Designing an antibody Fv against sporulation protein YqfC

The target was sporulation protein YqfC, from the Terrabacteria group: MLNVIDNALRDKNYYVCLYDNCVYIYNYEVIISFGKSSIALKACDKKICISGNDLKIKKLMTKELLIEGDIKSVKYE

The starting Fv, numbered sequentially along each chain, was: VH: EVQLQQSGPELVKPGASVKMSCKASGYTFTDHLMHWVKQKPGQGLEWIGFIIPQSDLAKYNEKFKGKATLTSDKSSSTAYMELSSLTSKDSAVYYCARLRDDNDILDYWGQGTTLTVSS VL: DVLMTQTPLSLPVSLGDQASISCRSSQSLSSRNYGNQLEWYLQKPGQSPKLLIYKVDKLYSGVPDRFSGSGSGTDFTLKISRVEAEDLGVYYCFQREYYPYTFGGGTKLEIK

Predicted starting complex, target first:
């Protein structure tokens, strides 16, 4: 059973939201690497790689990360 | 030739603030994170935080929140650290160091800025 | 915070000796999906730190192959197969697996 609202309200897991020109990550742990074409981070003991063009970190908060740019892929590694 | 040139030594009074600089050359300043590290005389190293020059956003070690403020100026390829409400505990050498864009290492370090806080 | 404990604090050696420096973390630095974010730095007197080894065992460009790193989980070792005068100074381990990033307390390699 999927319950997106329950997960968002309880903050028990990370999640990644992909929009037209940005990626929002909730509950990231560490930014592993940073570059204009790729940003990698750790969440829930996994490496998540965001690839694209002209990537920049627009918001950086304790548990929240907003990446803007021309997003090409989001994948686990 | 990647170079990080830090500003010169500072001698300041308790209670004051200081702003030191780290000027980058030999690479695209906005493509890399800039980290700051504190070293007290005869003691080890402490990570302060990093600045993202592209967006002028910073992440801090909780120990340094309220003490350190990290900023940058893209047009001059310069990162800045301001230390406020100085005490003798802030007397140290402060380093800037670049994070390599395709990996997770601090591959180039500045020469250090010595801060002395004395009455 | 992840506490990084280095032993010994001081390591007196003769030139040509093998040296071994230990670093222990208070939490595992292992990840299922990528290597350990554990680095070794050398700081010579009057200089800034210089990277020697990253991801536990990878030599940084220009570092002599007499340096080697090993370990996993919470236990990590830096070895120098034959100590030279240019190797003297303070060695620090550094973890970047968790915020805040933390250094070990340092190990001074010196002539006995």
């Amino acid at each position: 059973m999927l319950n997106v609202i329950d997960n968002a309200l309880r903050d028990k897991n990370y999640y990644v939201c992909l929009y037209d020109n940005c990626v929002y990550i909730y509950n990231y742990e560490v930014i592993i690497s940073f570059g204009k074409s790729s940003i990698a981070l750790k969440a829930c003991d996994k490496k998540i790689c965001i690839s694209g063009n002209d990537l920049k970190i627009k918001k950086l908060m304790t548990k929240e990360l907003l990446i803007e740019g021309d997003i090409k892929s989001v994948k686990y590694e | 030739e990647v170079q990080l040139q830090q500003s010169g030594p500072e001698l300041v009074k308790p209670g004051a603030s200081v702003k030191m600089s780290c000027k980058a050359s030999g690479y695209t300043f906005t493509d890399h994170l800039m980290h700051w590290v504190k070293q007290k005389p005869g003691q080890g190293l402490e990570w302060i935080g990093f600045i993202i020059p592209q967006s002028d956003l910073a992440k801090y070690n909780e120990k340094f929140k309220g003490k350190a403020t990290l900023t940058s100026d893209k047009s001059s390829s310069t990162a800045y650290m301001e230390l406020s409400s100085l005490t003798s505990k802030d007397s140290a050498v402060y380093y800037c160091a670049r994070l390599r864009d395709d990996n997770d290492i601090l591959d180039y370090w500045g020469q250090g800025t010595t801060l002395t806080v004395s009455s | 915070d992840v506490l990084m404990t280095q032993t010994p604090l001081s390591l007196p050696v003769s030139l040509g000796d093998q040296a071994s420096i230990s670093c222990r973390s208070s939490q595992s630095l292992s990840s299922r999906n990528y290597g350990n974010q554990l680095e070794w730095y050398l700081q010579k007197p009057g200089q800034s730190p210089k990277l020697l080894i990253y991801k536990v065992d990878k030599l940084y460009s220009g570092v002599p192959d007499r340096f080697s790193g090993s370990g996993s989980g919470t236990d990590f070792t830096l070895k120098i197969s034959r100590v030279e005068a240019e190797d003297l100074g303070v060695y620090y381990c550094f973890q970047r697996e968790y915020y805040p990033y933390t250094f070990g307390g340092g190990t001074k390699l010196e002539i006995k």

Nothing was measured in a laboratory: every structure and every effect described here was computed.

The first design made the replacement VH D104→E in CDR-H3. My read of the prediction was a large gain in affinity over the start. Aspartate had rested against target I32. Glutamate kept that contact and added a salt bridge to target K47, presumably because its extra methylene brought the charge within reach. Other contacts shifted too, including the loss of a salt bridge between VL R32 and target D45. This design became the baseline, the best so far, on which the next was built.

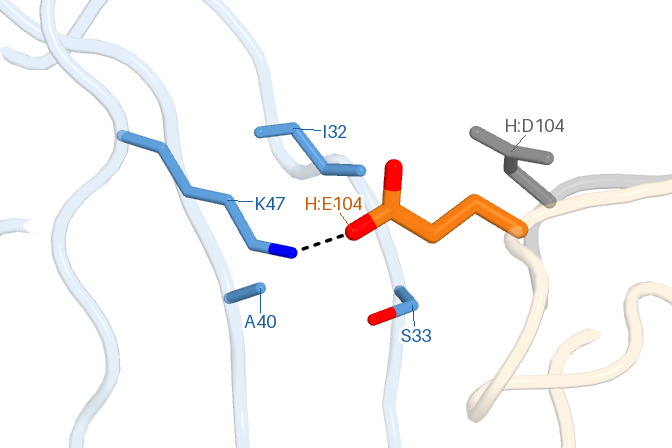
VH D104→E, with the old side chain gray, the new one orange, and target I32, S33, A40 and K47 blue. Dashes in these pictures mark polar contacts in a single prediction; the text counts only contacts that most of the models share.

With VL Y101→L in CDR-L3, the binder's predicted hold on the target was weaker than the baseline's. Tyrosine had lain against target V30 and hydrogen-bonded to the backbone of target I31. Leucine, which is shorter and has no hydroxyl, only grazed V30. A hydrophobic side chain was apparently not enough here, and tyrosine stayed.

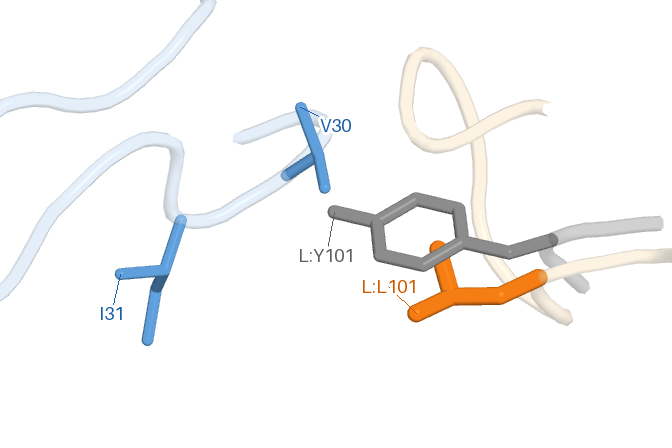
VL Y101→L beside target V30 and I31.

Taken alone, VL S31→D in CDR-L1 was expected to bind less tightly than the baseline. Serine had hydrogen-bonded to the backbone of target D45. Aspartate gained a salt bridge to target K42, but also set its negative charge beside that of D45. The repulsion probably outweighed the new ion pair, which is why every neighbor of an added charge deserves a look. Serine was retained.

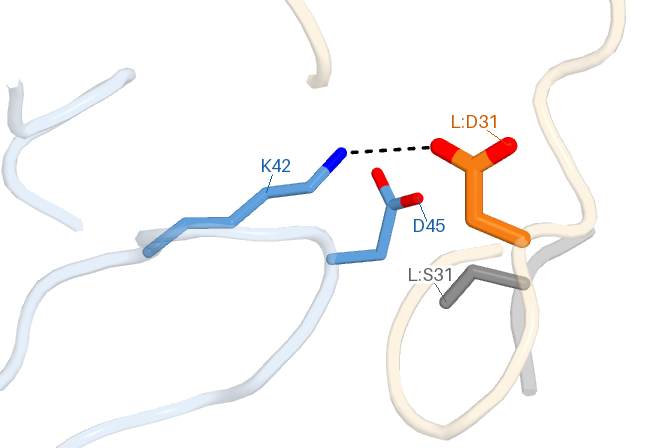
VL S31→D with target K42 and D45.

For VH D101→N together with VL Y34→W, the computed binding verdict was favorable. Asparagine touched target G35 as aspartate had. Tryptophan kept tyrosine's contacts with target I32, K42, K46 and K47, along with its main-chain hydrogen bond to target D45. Elsewhere, VH D31 gained a hydrogen bond to the backbone of target K36. The larger ring may have covered the isoleucine and the lysines' hydrocarbon stems more fully, although neither replacement could be credited separately. Both entered the baseline.

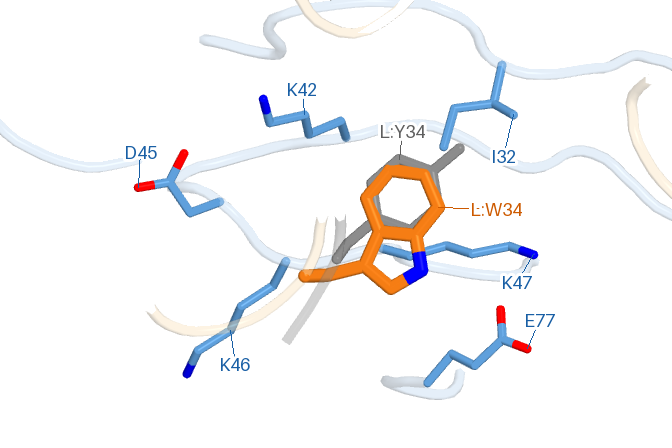
VL Y34→W among target I32, K42, D45, K46, K47 and E77.

The design combining VH I52→R and VL N33→E engaged the target, by prediction, far less strongly than the baseline did. VH I52 had sat against target F34 and I57, and VL N33 against target K46. The variant could not be placed reliably, so its contacts were unknown. A long, charged arginine in a hydrophobic spot was a plausible cause, though not an isolated one. Neither replacement was kept.

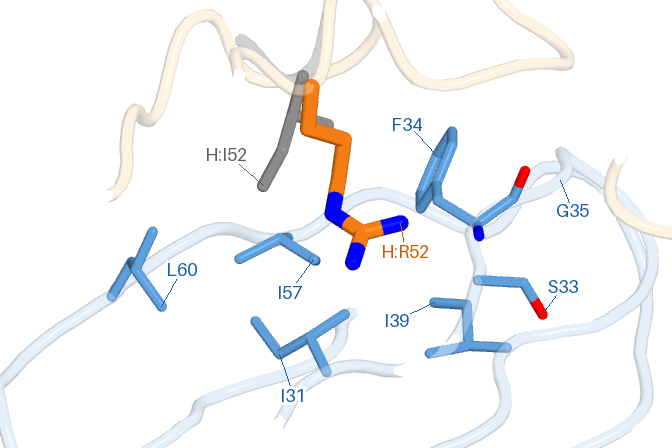
VH I52→R laid onto the earlier design's pose, near target F34, I57 and L60.

Next came VH T30→A, VH D31→N and VL Y99→L, which I read as a large predicted loss in affinity. In the baseline, VH T30 had only brushed target F34, VH D31 had bonded to the backbone of target K36, and VL Y99 had covered target E29 and V30 while bonding to the I31 backbone. No trustworthy arrangement of the new complex emerged. Losing the tyrosine's contacts may have mattered, but the blame could not be divided, and all three were dropped.

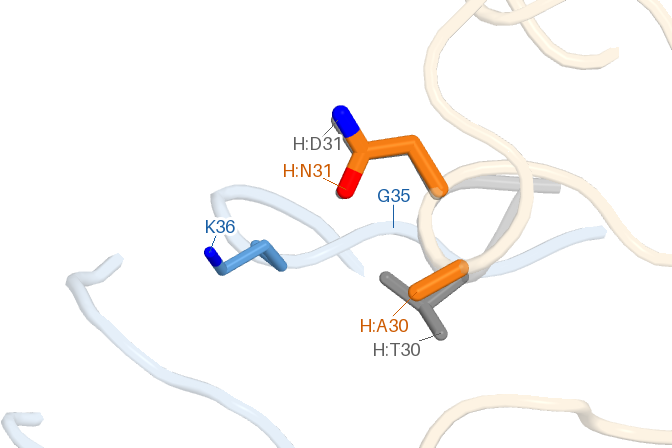
VH D31→N and T30→A near target G35 and K36.

With VH S55→T, VH N101→D and VL W34→Y, the modelled hold on the target was much weaker. Threonine preserved serine's hydrogen bond to the backbone of target I57 and added packing there. The other two replacements undid the pair adopted earlier: aspartate scarcely reached target G35, and tyrosine lacked tryptophan's contacts with target K46 and D45. That reversal probably explained part of the loss, leaving threonine's share uncertain. The baseline stood.

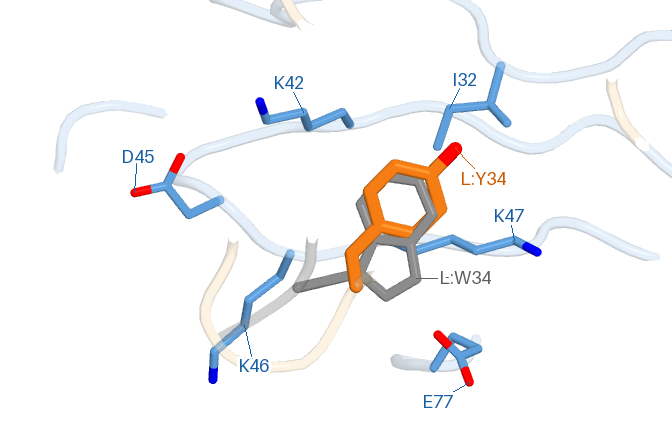
VL W34→Y among target I32, K42, D45, K46, K47 and E77.

Taken together, VH L33→I, K59→R and N101→S were expected to give far looser binding than the baseline. Isoleucine kept leucine's contact with target F34 but lost target S33. Arginine retained lysine's hydrogen bond to target Y28 and also bonded to the backbone of target T62. Serine traded asparagine's contact with target G35 for packing and a backbone hydrogen bond at F34. The contacts did not readily explain so large a drop, and the set was discarded.

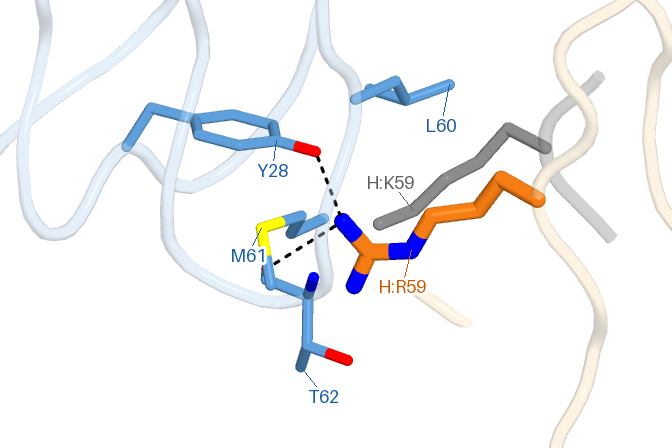
VH K59→R with target Y28, L60, M61 and T62.

For VH I52→V, VL Q37→L and VL E97→M, the predicted verdict on binding was favorable. Valine, smaller but still hydrophobic, maintained the contacts with target F34 and I57. Leucine reached target I32, whereas glutamine had had no consistent partner. Methionine exchanged glutamate's salt bridge to target K42 for packing against that lysine, while the hydrogen bond from the binder's backbone survived. Added nonpolar contact may have paid for the lost ion pair, but the replacements were only tested together. All three joined the baseline.

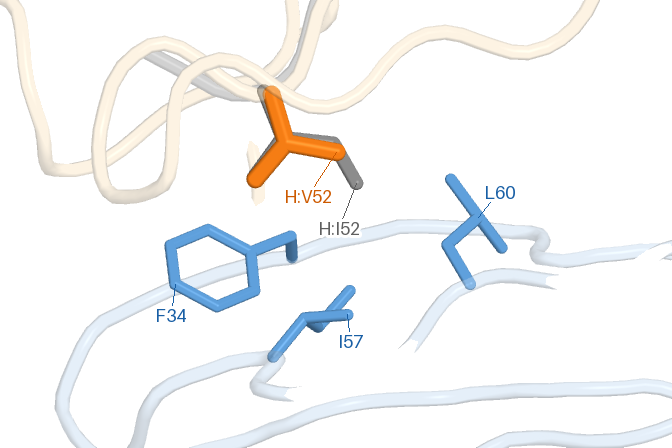
VH I52→V beside target F34, I57 and L60.

The design with VL R96→K and Y98→F in CDR-L3 was computed to engage the target about as strongly as the baseline did. Arginine had skimmed target V30 and I32, and lysine skimmed only V30. Either aromatic ring made just glancing contact with target V30 and K42. Conservative changes at such marginal contacts seemed to matter little, and they were not carried forward.

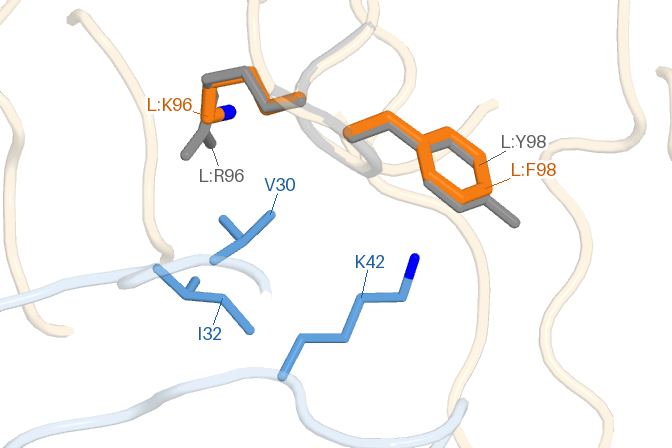
VL Y98→F and R96→K near target V30, I32 and K42.

My read on VL R96→Q was a predicted loss in affinity. Glutamine brushed target V30 much as lysine had, so direct contacts did not explain the difference. Elsewhere, VH D31 and Q54 lost their hydrogen bonds to the target backbone. Since lysine had been tolerated, a positive charge here may have supported the interface indirectly. Arginine remained.

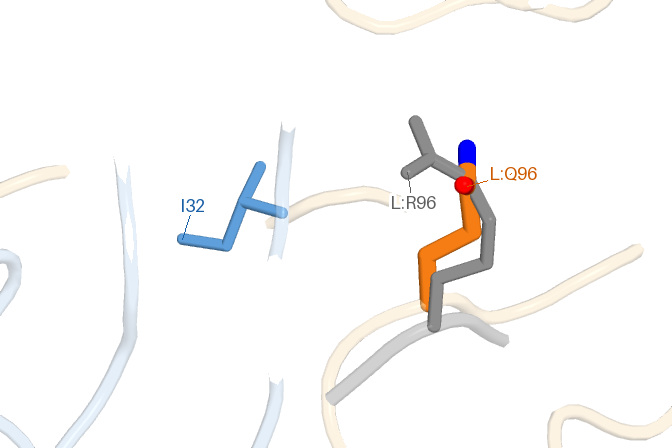
VL R96→Q with target I32.

In the VH L99→D design, altered in CDR-H3, the predicted grip on the target was far weaker. Leucine had leaned on target S33, while aspartate found no lasting contact. VH L33 also lost target S33, and VH F50 lost target I31. A carboxylate is costly to remove from water, and it probably unsettled the surrounding packing. Leucine was kept.

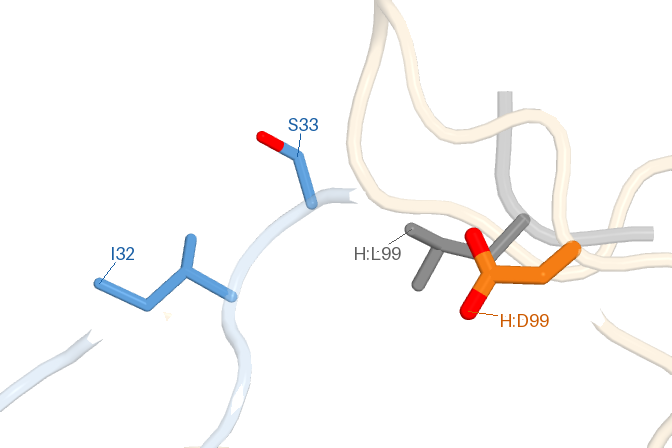
VH L99→D beside target I32 and S33.

On its own, VL S31→P was expected to bind about as tightly as the baseline. Serine had been hydrogen-bonding to both the backbone and the side chain of target D45. Proline simply rested against that residue, as VL R32 now did too. Those hydrogen bonds thus seemed dispensable, which supported repulsion as the reason for the earlier aspartate result at this position. The baseline was unchanged.

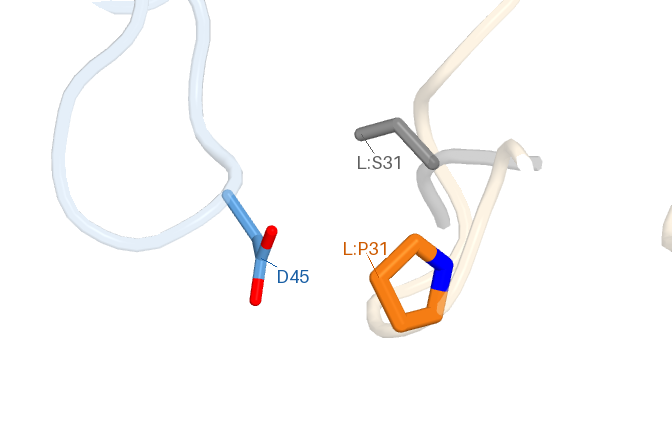
VL S31→P at target D45, with the old binder laid onto the new pose.

For VH S55→D paired with VH L99→N, the modelled binding verdict was unfavorable. Aspartate preserved serine's bond to the backbone of target I57 and pressed against target K56 and I57, while neighboring VH Q54 lost its packing on the former and its bond to the latter. Asparagine gave up leucine's contact with target S33 for a hydrogen bond to the backbone of target I32. This design alone could not separate the two effects, and it was set aside.

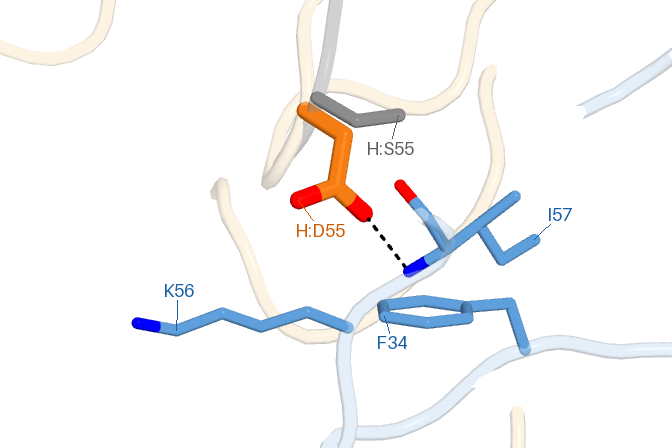
VH S55→D near target F34, K56 and I57.

When VH S55→D was paired with VL S31→P, the binder was predicted to engage the target about as strongly as the baseline did. Aspartate again contacted target K56 and I57, and proline again replaced hydrogen bonds to target D45 with packing. Because proline alone had been neutral, the aspartate also appeared to be tolerated. That made VH L99→N the likelier source of the preceding loss. Neither replacement was adopted.

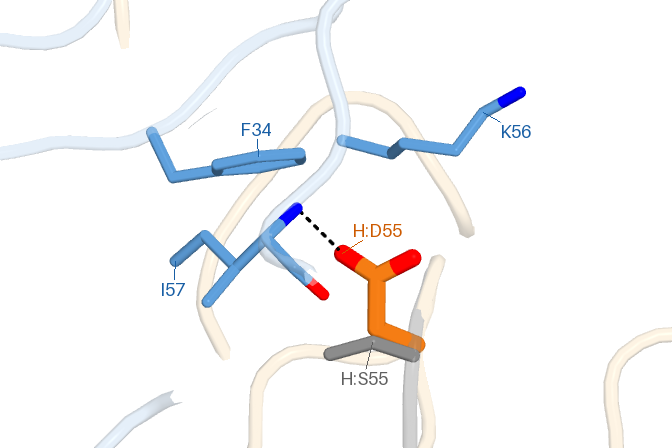
VH S55→D with target F34, K56 and I57.

I read the prediction for VH S55→D with VL Y99→E as a loss in affinity. The aspartate behaved as before. Glutamate, however, hardly met target E29, V30 and I31, where tyrosine had supplied packing and a hydrogen bond to the backbone. With the aspartate apparently harmless, suspicion fell on exchanging a ring for an acid near the acidic target E29. The baseline was retained.

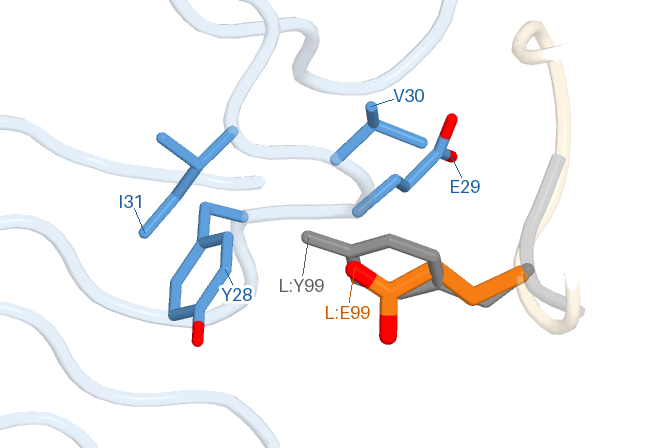
VL Y99→E beside target Y28, E29, V30 and I31.

With VL R32→K, G35→P and Y101→L, the computed hold on the target was much weaker. Lysine, like arginine, only grazed target D45, and neither glycine nor proline had a regular target contact. Leucine again forfeited tyrosine's close fit with target V30 and its bond to the I31 backbone. The drop exceeded that seen for leucine alone on an earlier baseline, perhaps because proline restricted the shape of CDR-L1. None of the three was kept.

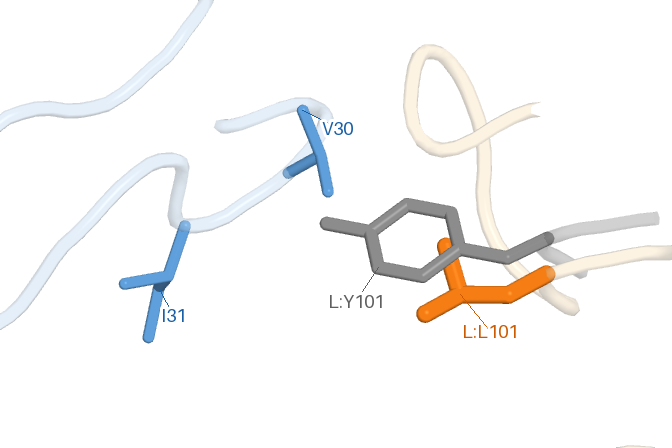
VL Y101→L with target V30 and I31.

As a group, VH F50→I, VH L99→F and VL S30→N were expected to bind far less tightly than the baseline. Isoleucine lost the contact that the original ring had made with target I31, and asparagine lost serine's faint touch on target D45. The new phenylalanine reached target I32 as well as S33, but VH L33 lost its own contact with S33. The missing ring at one site or crowding at the other could have been responsible. These replacements were discarded.

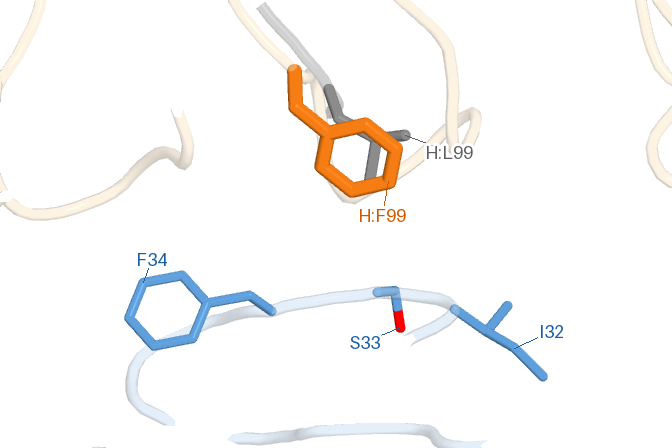
VH L99→F near target I32, S33 and F34.

The best design overall was the ninth, carrying VH I52→V, D101→N and D104→E with VL Y34→W, Q37→L and E97→M. Its interface was modelled with confidence, and its predicted binding was far better than that of the start. Its sequence was: VH: EVQLQQSGPELVKPGASVKMSCKASGYTFTDHLMHWVKQKPGQGLEWIGFIVPQSDLAKYNEKFKGKATLTSDKSSSTAYMELSSLTSKDSAVYYCARLRNDNEILDYWGQGTTLTVSS VL: DVLMTQTPLSLPVSLGDQASISCRSSQSLSSRNWGNLLEWYLQKPGQSPKLLIYKVDKLYSGVPDRFSGSGSGTDFTLKISRVEAEDLGVYYCFQRMYYPYTFGGGTKLEIK

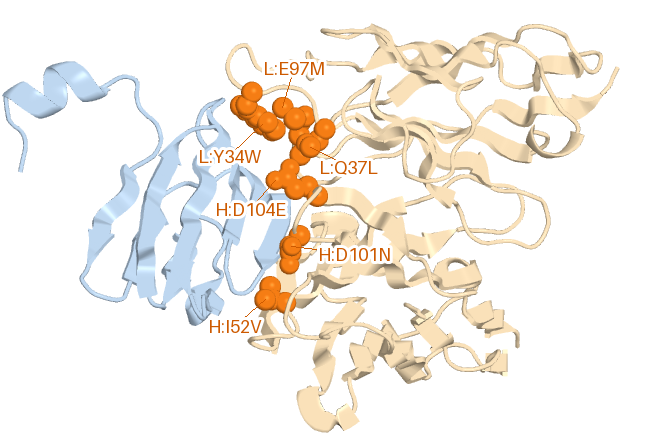
The final complex, with the target pale blue, the binder pale orange, and side chains that differ from the start as orange spheres.

The predictions favored a binder that covered the target strand from V30 to F34 with aromatic and aliphatic side chains. Tyrosines at VL 99 and 101 combined packing on target V30 with hydrogen bonds to the I31 backbone. VH F50 met target I31, VL W34 and L37 met target I32, and leucines at VH 33 and 99 met target S33. A compact hydrophobic residue at VH 52 suited target F34 and I57, with polar VH Q54 and S55 bonding to the I57 backbone. Several of these preferences rested on grouped replacements and so remained inferences.

Around the target's lysines, the clearest predicted benefit came from glutamate at VH 104, long enough to pair with target K47. A salt bridge to target K42 appeared optional, since the best design placed VL M97 against it instead. A positive residue was preferred at VL 96, and either serine or proline served at VL 31. The predictions argued against an acid at VL 31 beside target D45, aspartate or probably asparagine at VH 99, and leucine at VL 101. Less directly, they also argued against arginine at VH 52 and against giving up the tyrosine at VL 99.